Editing a minibinder against a Caulobacteraceae DUF3168 domain-containing protein

Target, the DUF3168 domain-containing protein: MGVTTWTAVFTLPSIRDRPEDVAASINSLIGGELQRRLAPLLRSQGWGFASPTPEDHGWHSEAQVSDDSKALIVPLVTCPELDEATPDGGALDDRWRVVIGMDLGLMPGTKARRLMMFRRLAADLDAACRTLGAQDIDWEVGGP

Starting binder: MSFLSKLIIFYLSFVEVLRRIRRKYRRYGGSGERSRAKEVIRRLLKNDNYVRRKIERLQSRGVEFTPEEKEEIYERFIKALRRILRKLE

Predicted starting complex, target first:
């Protein structure tokens, strides 16, 4: 049940979740609007993330990626960095957290190939966040 | 929804539970932190409501689970908790 996860945190002042998404969020972990804003930018780079859902760990969407005829499920999670939402649907201090995941496999050749894909996803996510106006992007785990 | 997607959702939710436990107890010091983490893990091992409630929540949104899928999710959850408990001893 293991995926390797990489995590970026950043400041993004313009993101506010809709009231219905705030109400649907679990553990006060909003992030539906950020999911919606990221999806088209990532799709333009070849990552087809589907409609997000609220989960215990934040707002969750998945893309399916092919690697050597095998289908990989790539999760994208959005939530506040500090696990706190403001009353108007923003993240505390406008700090957001985004997690991507990939099963890198066990064999060295598979792992090396999938790591290259994962780094490309991280780079595309980093660029998408910058396009949205993200500031002070820190990759706490992994990264381009 | 595929079984792999179900497993990924459960895995990430489980990691979030552990992250919250670790963050809360880091501010209280090492020995107290380890003892409290052990207590939480033991409670989760005795009480399987977390997995059951999450399955039910997903079912209420239309996600279906076979008996075999439920059993594998429980087994993976229990195995992961026991591994973490061993590391804390």
């Amino acid at each position: 049940m293991g995926v390797t996860t990489w995590t970026a945190v950043f400041t993004l002042p313009s993101i506010r979740d809709r009231p219905e998404d705030v109400a649907a969020s679990i553990n006060s972990l909003i992030g539906g609007e950020l999911q919606r804003r990221l999806a088209p930018l990532l799709r333009s780079q070849g990552w087809g993330f589907a409609s997000p859902t609220p989960e215990d760990h934040g707002w969750h969407s998945e893309a399916q990626v092919s690697d050597d005829s095998k289908a990989l499920i790539v999760p994208l999670v959005t939530c506040p960095e500090l696990d706190e939402a403001t009353p108007d649907g923003g993240a505390l201090d406008d700090r957001w957290r985004v997690v991507i995941g990939m099963d890198l496999g066990l064999m060295p050749g598979t792992k090396a190939r999938r790591l290259m894909m994962f780094r490309r996803l991280a780079a595309d996510l980093d660029a998408a966040c910058r396009t949205l106006g993200a500031q002070d992007i820190d990759w706490e785990v992994g990264g381009p | 929804m595929s079984f792999l997607s179900k497993l990924i959702i459960f895995y990430l939710s489980f990691v979030e539970v552990l992250r919250r436990i670790r963050r809360k107890y880091r501010r209280y010091g090492g020995s107290g932190e380890r003892s409290r983490a052990k207590e939480v893990i033991r409670r989760l091992l005795k009480n399987d409501n977390y997995v059951r409630r999450k399955i039910e929540r997903l079912q209420s949104r239309g996600v279906e689970f076979t008996p075999e899928e439920k059993e594998e999710i429980y087994e993976r959850f229990i195995k992961a908790l026991r591994r973490i408990l061993r590391k804390l001893e």

All structures here, and all verdicts on whether an edit strengthens, weakens or preserves binding, are computed rather than measured.

What do E16L and K54R, written E16->L and K54->R, do to the starting binder, which serves as the reference until a variant beats it? Binder E16 rests against target H57, near the like charge of D83, and binder K54 forms salt bridges with target E55 and D56.

Prediction: The variant comes out far behind and cannot be placed reliably on the target. Arginine keeps the positive charge, so the shape of lysine may matter, or leucine may be a poor fit at 16.

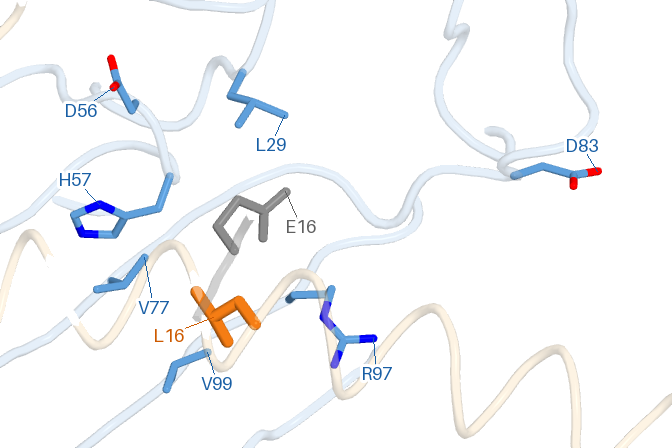
E16->L near target H57 and D83, with the old side chain gray, the new one orange and target residues blue. Dashes in these pictures mark polar contacts in a single prediction; only those that persist from model to model count as bonds in the text.

How does the binder fare with S5->F, L12->N and K54->V? S5 hydrogen-bonds to target E62, L12 lies against target H57 and P75, and K54 pairs with target E55 and D56.

Prediction: Predicted affinity is much lower, and no dependable binding mode emerges. The edits remove a hydroxyl, a nonpolar contact and a charge, any of which could be responsible.

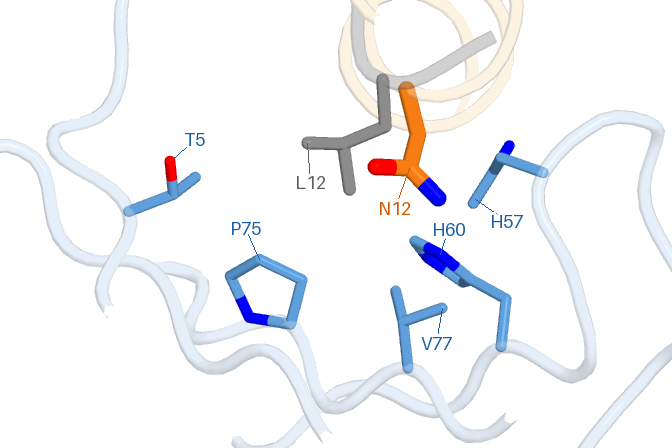
L12->N overlaid on the reference pose, near target H57 and P75.

What follows from L4->K, K54->S and R61->Y? L4 touches target I73, K54 bridges to target E55 and D56, and R61 engages target E55 and the P54 backbone.

Prediction: This variant falls far behind, its position on the target uncertain. Taking two positive charges away from an acidic target loop is a plausible cause.

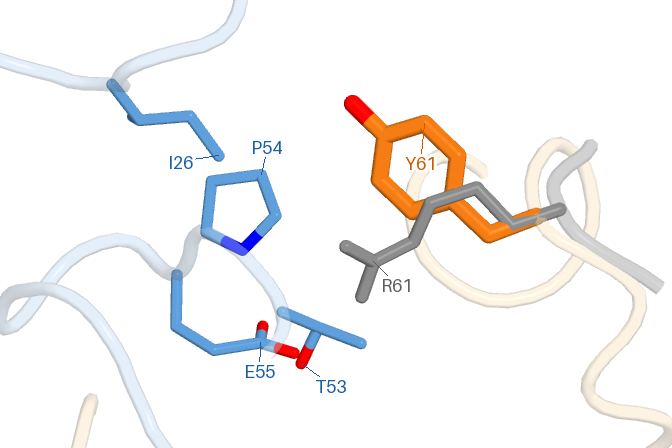
R61->Y overlaid on the reference pose, near target P54 and E55.

What is the effect of I9->E and R23->H, both in helix 1? I9 sits against target E55 and H60, while R23 makes a salt bridge with target D83.

Prediction: The modelled affinity is far lower, with no settled placement. A glutamate beside target E55 would probably be repelled, and a mostly neutral histidine would replace arginine poorly in a salt bridge.

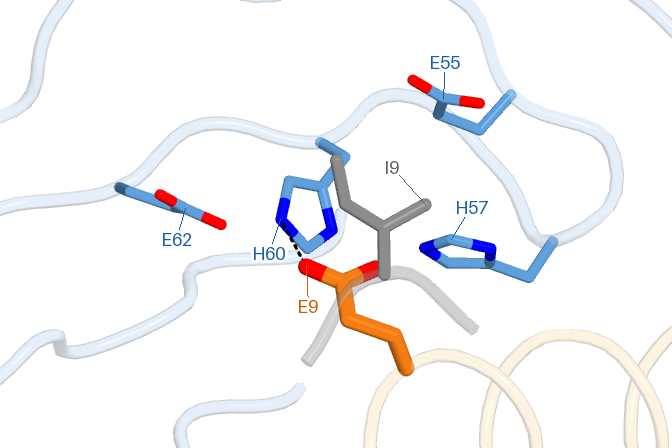
I9->E among target E55, H57, H60 and E62.

Where do I9->S, R57->H and L58->N leave the design? I9 contacts target E55 and H60. In helix 3, R57 leans on target I26 and pairs with D56, and L58 grazes target E55.

Prediction: They leave it far behind, without a trustworthy bound arrangement. Less nonpolar bulk at 9 and less charge at 57 may both contribute.

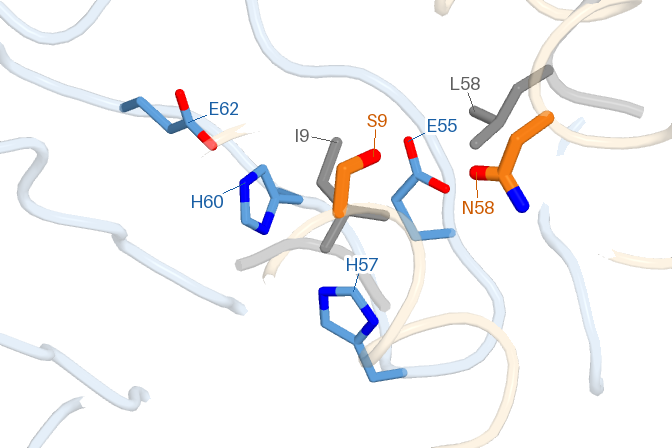
I9->S and L58->N overlaid on the reference pose, near target E55 and H60.

What happens with I9->F, S13->I and E16->K? I9 meets target E55 and H60, while S13 hydrogen-bonds to target H57 and E16 rests against that same histidine.

Prediction: Affinity is predicted to be much lower, and the binder sits differently. F9 now touches target H57, K16 touches target D83, and I13 has no lasting partner. The larger ring at 9 may not fit the original arrangement.

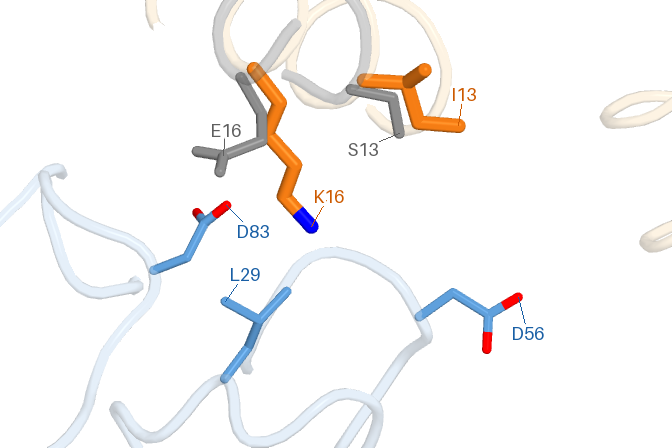
E16->K and S13->I with the two binders overlaid, near target L29, D56 and D83.

How do Y11->Q and V15->E compare with the reference? Y11 lies across target M1, G2 and V3, and V15 makes no consistent contact.

Prediction: The variant comes out ahead and becomes the reference, so both edits carry forward. Q11 touches target G2 and hydrogen-bonds to the V3 backbone, while E15 just reaches target T5. Binder I9 loses contact with target E55, and target D83 no longer pairs with binder R19 or crowds binder E16. An amide may suit the exposed backbone at the start of the target chain better than a ring does.

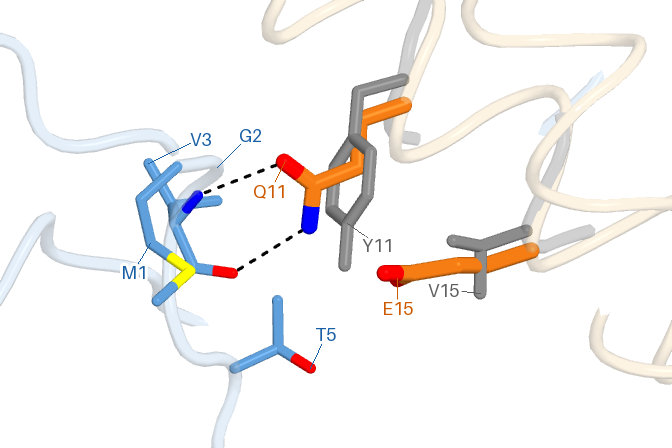
Y11->Q and V15->E beside target M1, G2, V3 and T5.

What do I9->R and K54->I do to this reference? I9 rests on target H60, and K54 still bridges to target E55 and D56.

Prediction: Computed affinity is far lower, and the binder adopts another pose. R9 pairs with target E55 and touches H57, but I54 holds nothing steadily. The new salt bridge apparently cannot stand in for those lost.

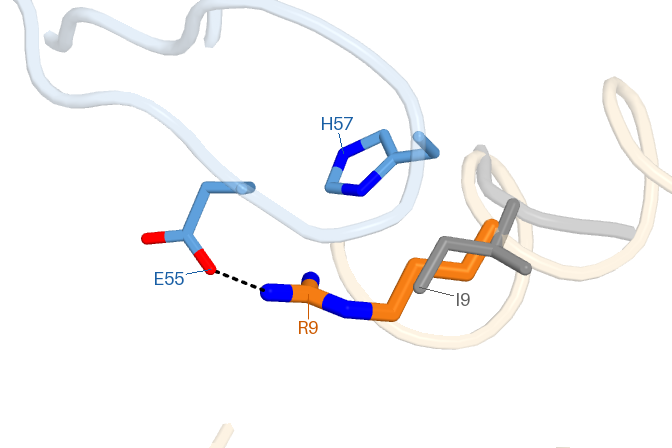
I9->R with the two binders overlaid, near target E55 and H57.

What comes of E16->V, R20->Y and K54->T? E16 touches target H57, R20 brushes target N27, L29 and L82, and K54 pairs with target E55 and D56.

Prediction: The design ends up far behind, in a shifted pose. V16 stays on target H57, Y20 meets target L82, and T54 hydrogen-bonds to target D56. Binder S5, I8 and Q11 lose their respective links to target E62, I73 and the V3 backbone, suggesting that the shift loosens the start of helix 1.

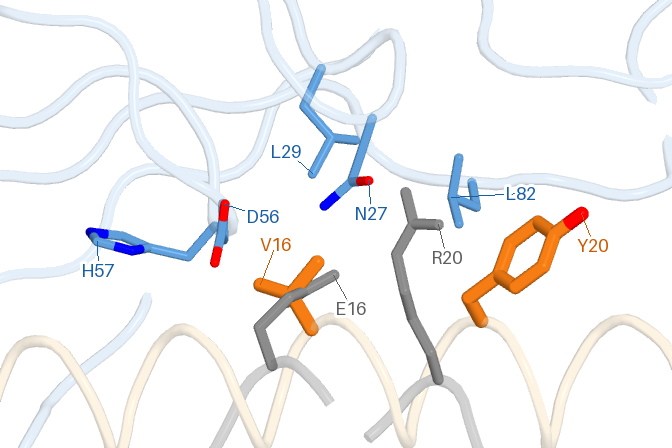
E16->V and R20->Y near target N27, L29, H57 and L82.

How does the binder respond to F14->L, E16->Y and R19->Y? F14 has no regular target partner, E16 touches target H57, and R19 lies against target R97, another positive residue.

Prediction: Predicted affinity is higher, and all three edits pass into the new reference. Y16 spans target L29 and H57, while Y19 lies against target L82 and R97 and hydrogen-bonds to the L82 backbone. Binder E15 gains a hydrogen bond to target T5, and L14 stays off the interface. The rings probably cover this surface better while easing charge repulsion, though no single edit can be credited.

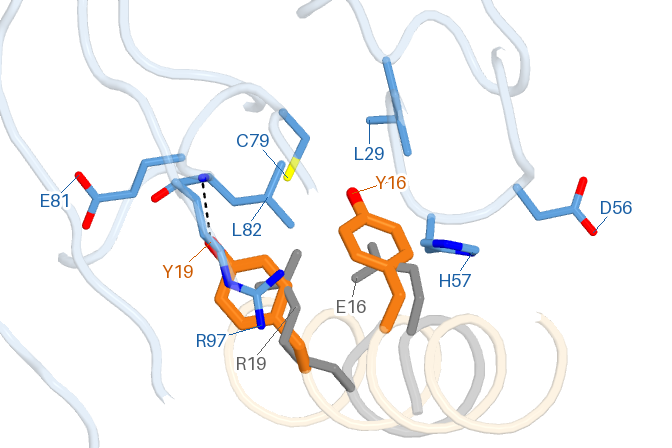
E16->Y and R19->Y near target L29, H57, L82 and R97.

What results from I9->R, Y16->H and K54->I? I9 contacts target H60, Y16 covers target L29 and H57, and K54 bridges to target E55 and D56.

Prediction: The variant lands far behind. R9 gains salt bridges to target E55 and E62 and a hydrogen bond to T53, H16 keeps the tyrosine's partners, and I54 only skims target D56. Again, new polar contacts at 9 seem unable to make up for what is removed.

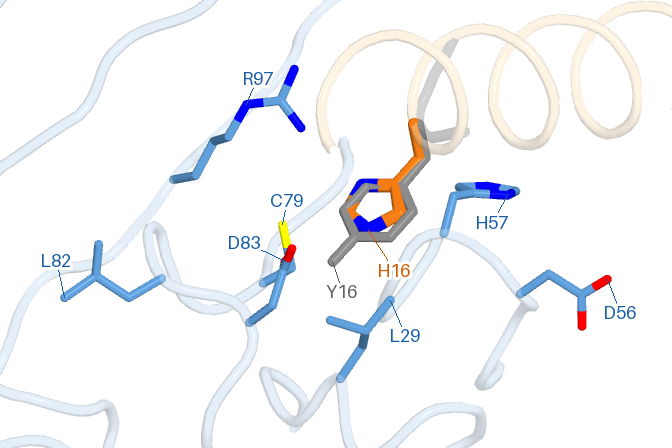
Y16->H near target L29, D56 and H57.

What difference do R26->K and S35->E make? R26 forms a salt bridge with target E84, and S35, in helix 2, has no stable target contact.

Prediction: The two designs come out about level, and the reference stays. K26 keeps the bridge and E35 remains unengaged, so either positive side chain appears to serve at 26.

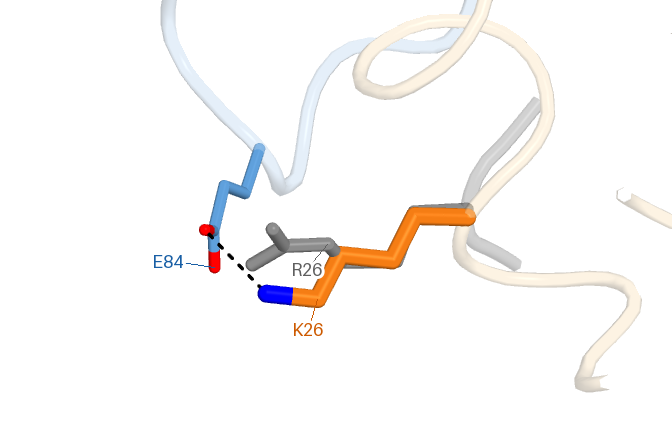
R26->K beside target E84.

How do S5->W and Y16->V turn out? S5 hydrogen-bonds to target E62, and Y16 lies over target L29 and H57.

Prediction: Expected affinity is much lower. W5 still bonds to target E62, but V16 reaches only target H57. Binder R61 loses its bond to the target P54 backbone, although L12 and Y19 pick up target V77 and E81 respectively. Lost coverage of L29 or added bulk at 5 could explain the drop.

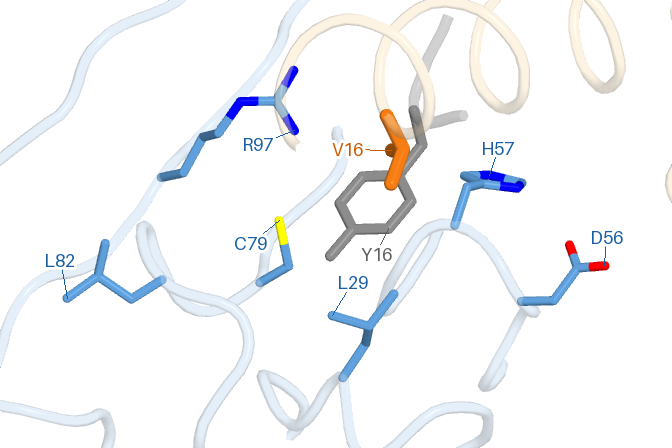
Y16->V near target L29, H57 and L82.

What is the outcome of L4->M, S13->L and Y19->E? L4 touches target I73, S13 hydrogen-bonds to target H57, and Y19 engages target L82 and R97.

Prediction: Predicted affinity is about the same, and the edits are not kept. M4 only grazes target I73, L13 meets target D56, and E19 has no steady partner. New hydrogen bonds from Y16 to target N27 and from R23 to the target E81 backbone may offset these and other lost contacts.

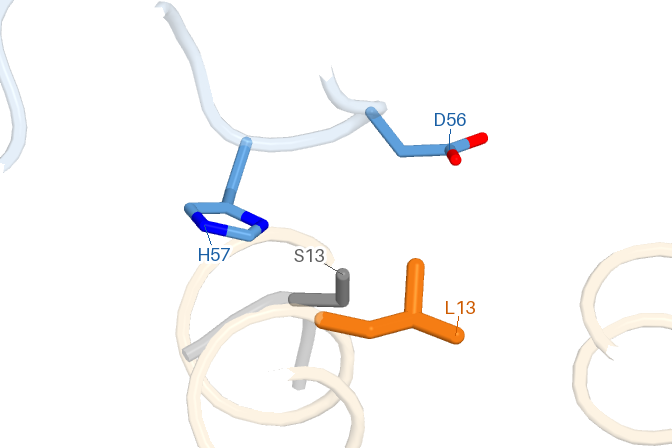
S13->L beside target D56 and H57.

Where does a variant with L4->Q, E15->I and R23->K stand? L4 touches target I73, E15 hydrogen-bonds to target T5, and R23 pairs with target E81 while lying along L82 and E84.

Prediction: It roughly ties with the reference, which is retained. Q4 and I15 touch the same partners as before. K23 bridges to target E81 and E84 and bonds to the L82 backbone, and binder K24 pairs with target D88. These positions seem tolerant, and the added salt bridges bring no clear net gain.

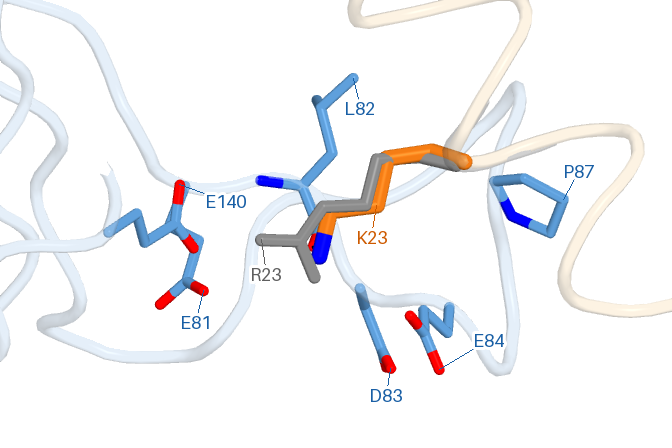
R23->K near target E81, L82 and E84.

What about R76->L and A80->D in helix 4? R76 rests against target M1, and A80 has no persistent contact.

Prediction: Modelled affinity is essentially unchanged, so the reference holds. Both L76 and D80 touch target M1, suggesting that this contact does not need a positive charge.

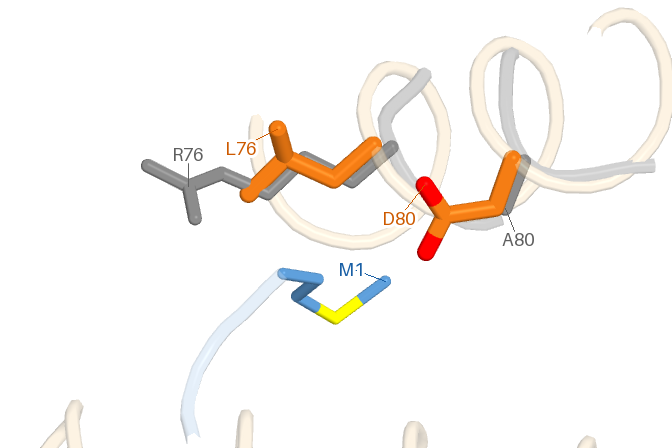
R76->L and A80->D beside target M1.

What do R23->H, R27->D and K54->Y bring? R23 engages target E81, L82 and E84, R27 lightly touches target P87, and K54 pairs with target E55 and D56.

Prediction: The variant trails far behind. None of the new side chains keeps a stable contact, though binder Q11 and R76 add contacts with target G2 and M1. Stripping positive charge from beside two acidic loops is the likely cost.

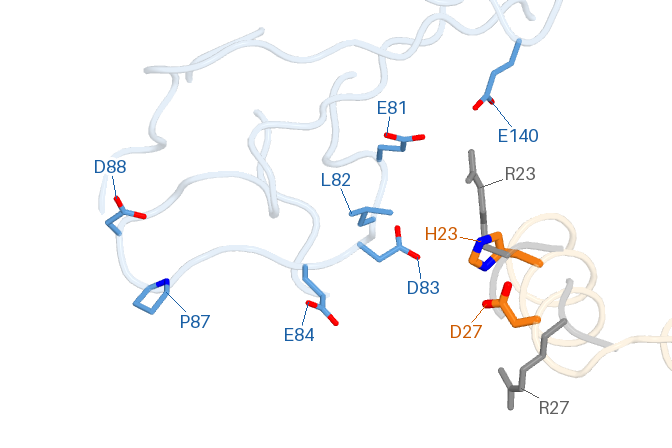
R23->H and R27->D near target E81, E84, P87 and D88.

How does the design fare with Y19->F and R61->P? Y19 lies against target L82 and R97 and bonds to the L82 backbone, while R61 bonds to the target P54 backbone and pairs with E55.

Prediction: Affinity is far lower in the prediction, and the binder has no reliable placement. Phenylalanine lacks the hydroxyl, but a variant with E19 held level, so suspicion falls more on proline, which removes a charge and may distort helix 3.

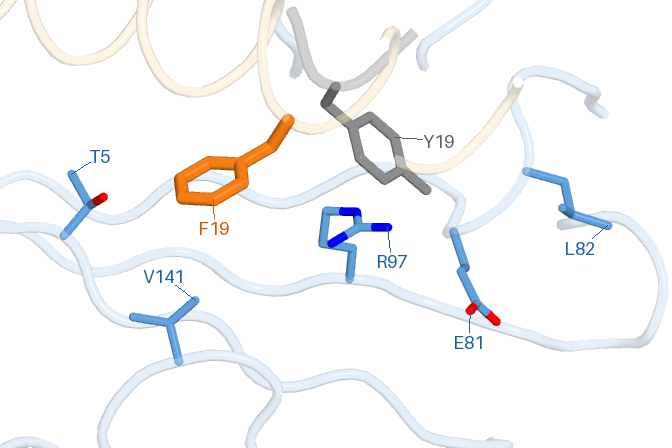
Y19->F near target E81, L82 and R97.

The best design overall carries Y11->Q, F14->L, V15->E, E16->Y and R19->Y. It comes out ahead of the start in the prediction, with a confidently modelled interface.

Its sequence: MSFLSKLIIFQLSLEYVLYRIRRKYRRYGGSGERSRAKEVIRRLLKNDNYVRRKIERLQSRGVEFTPEEKEEIYERFIKALRRILRKLE

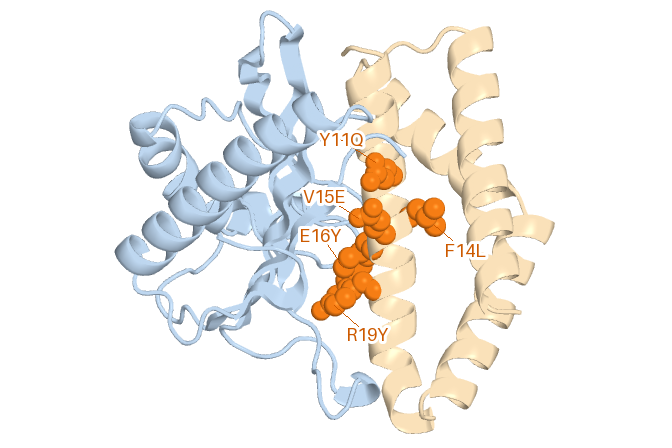
The whole final complex, with the target pale blue, the binder pale orange and side chains that differ from the start as orange spheres.

The predictions favor positive side chains facing the target's acidic loops: binder K54, R57 and R61 at target E55 and D56, and arginine or lysine at binder 23 and 26 near target E81 and E84. Every variant that replaces K54, even with arginine, or I9, which rests on target H60, falls far behind, although each also carries other edits.

Along helix 1, they favor nonpolar I8, I9 and L12 against target V3, H57, H60, I73 and P75, a small hydrogen-bonding residue at 5 for target E62, and an amide at 11 for the backbone of target G2 and V3. Tyrosine at 16 covers target L29 and H57, and tyrosine at 19 suits target L82 and R97, though it appears replaceable. Binder positions 4, 13, 15 and 76 allow some variation. Since no edit is tested alone, the cautions are inferences: avoid polar, charged or aromatic residues at 9, smaller residues in place of Y16, proline in helix 3, and loss of the positive charges that meet the acidic loops.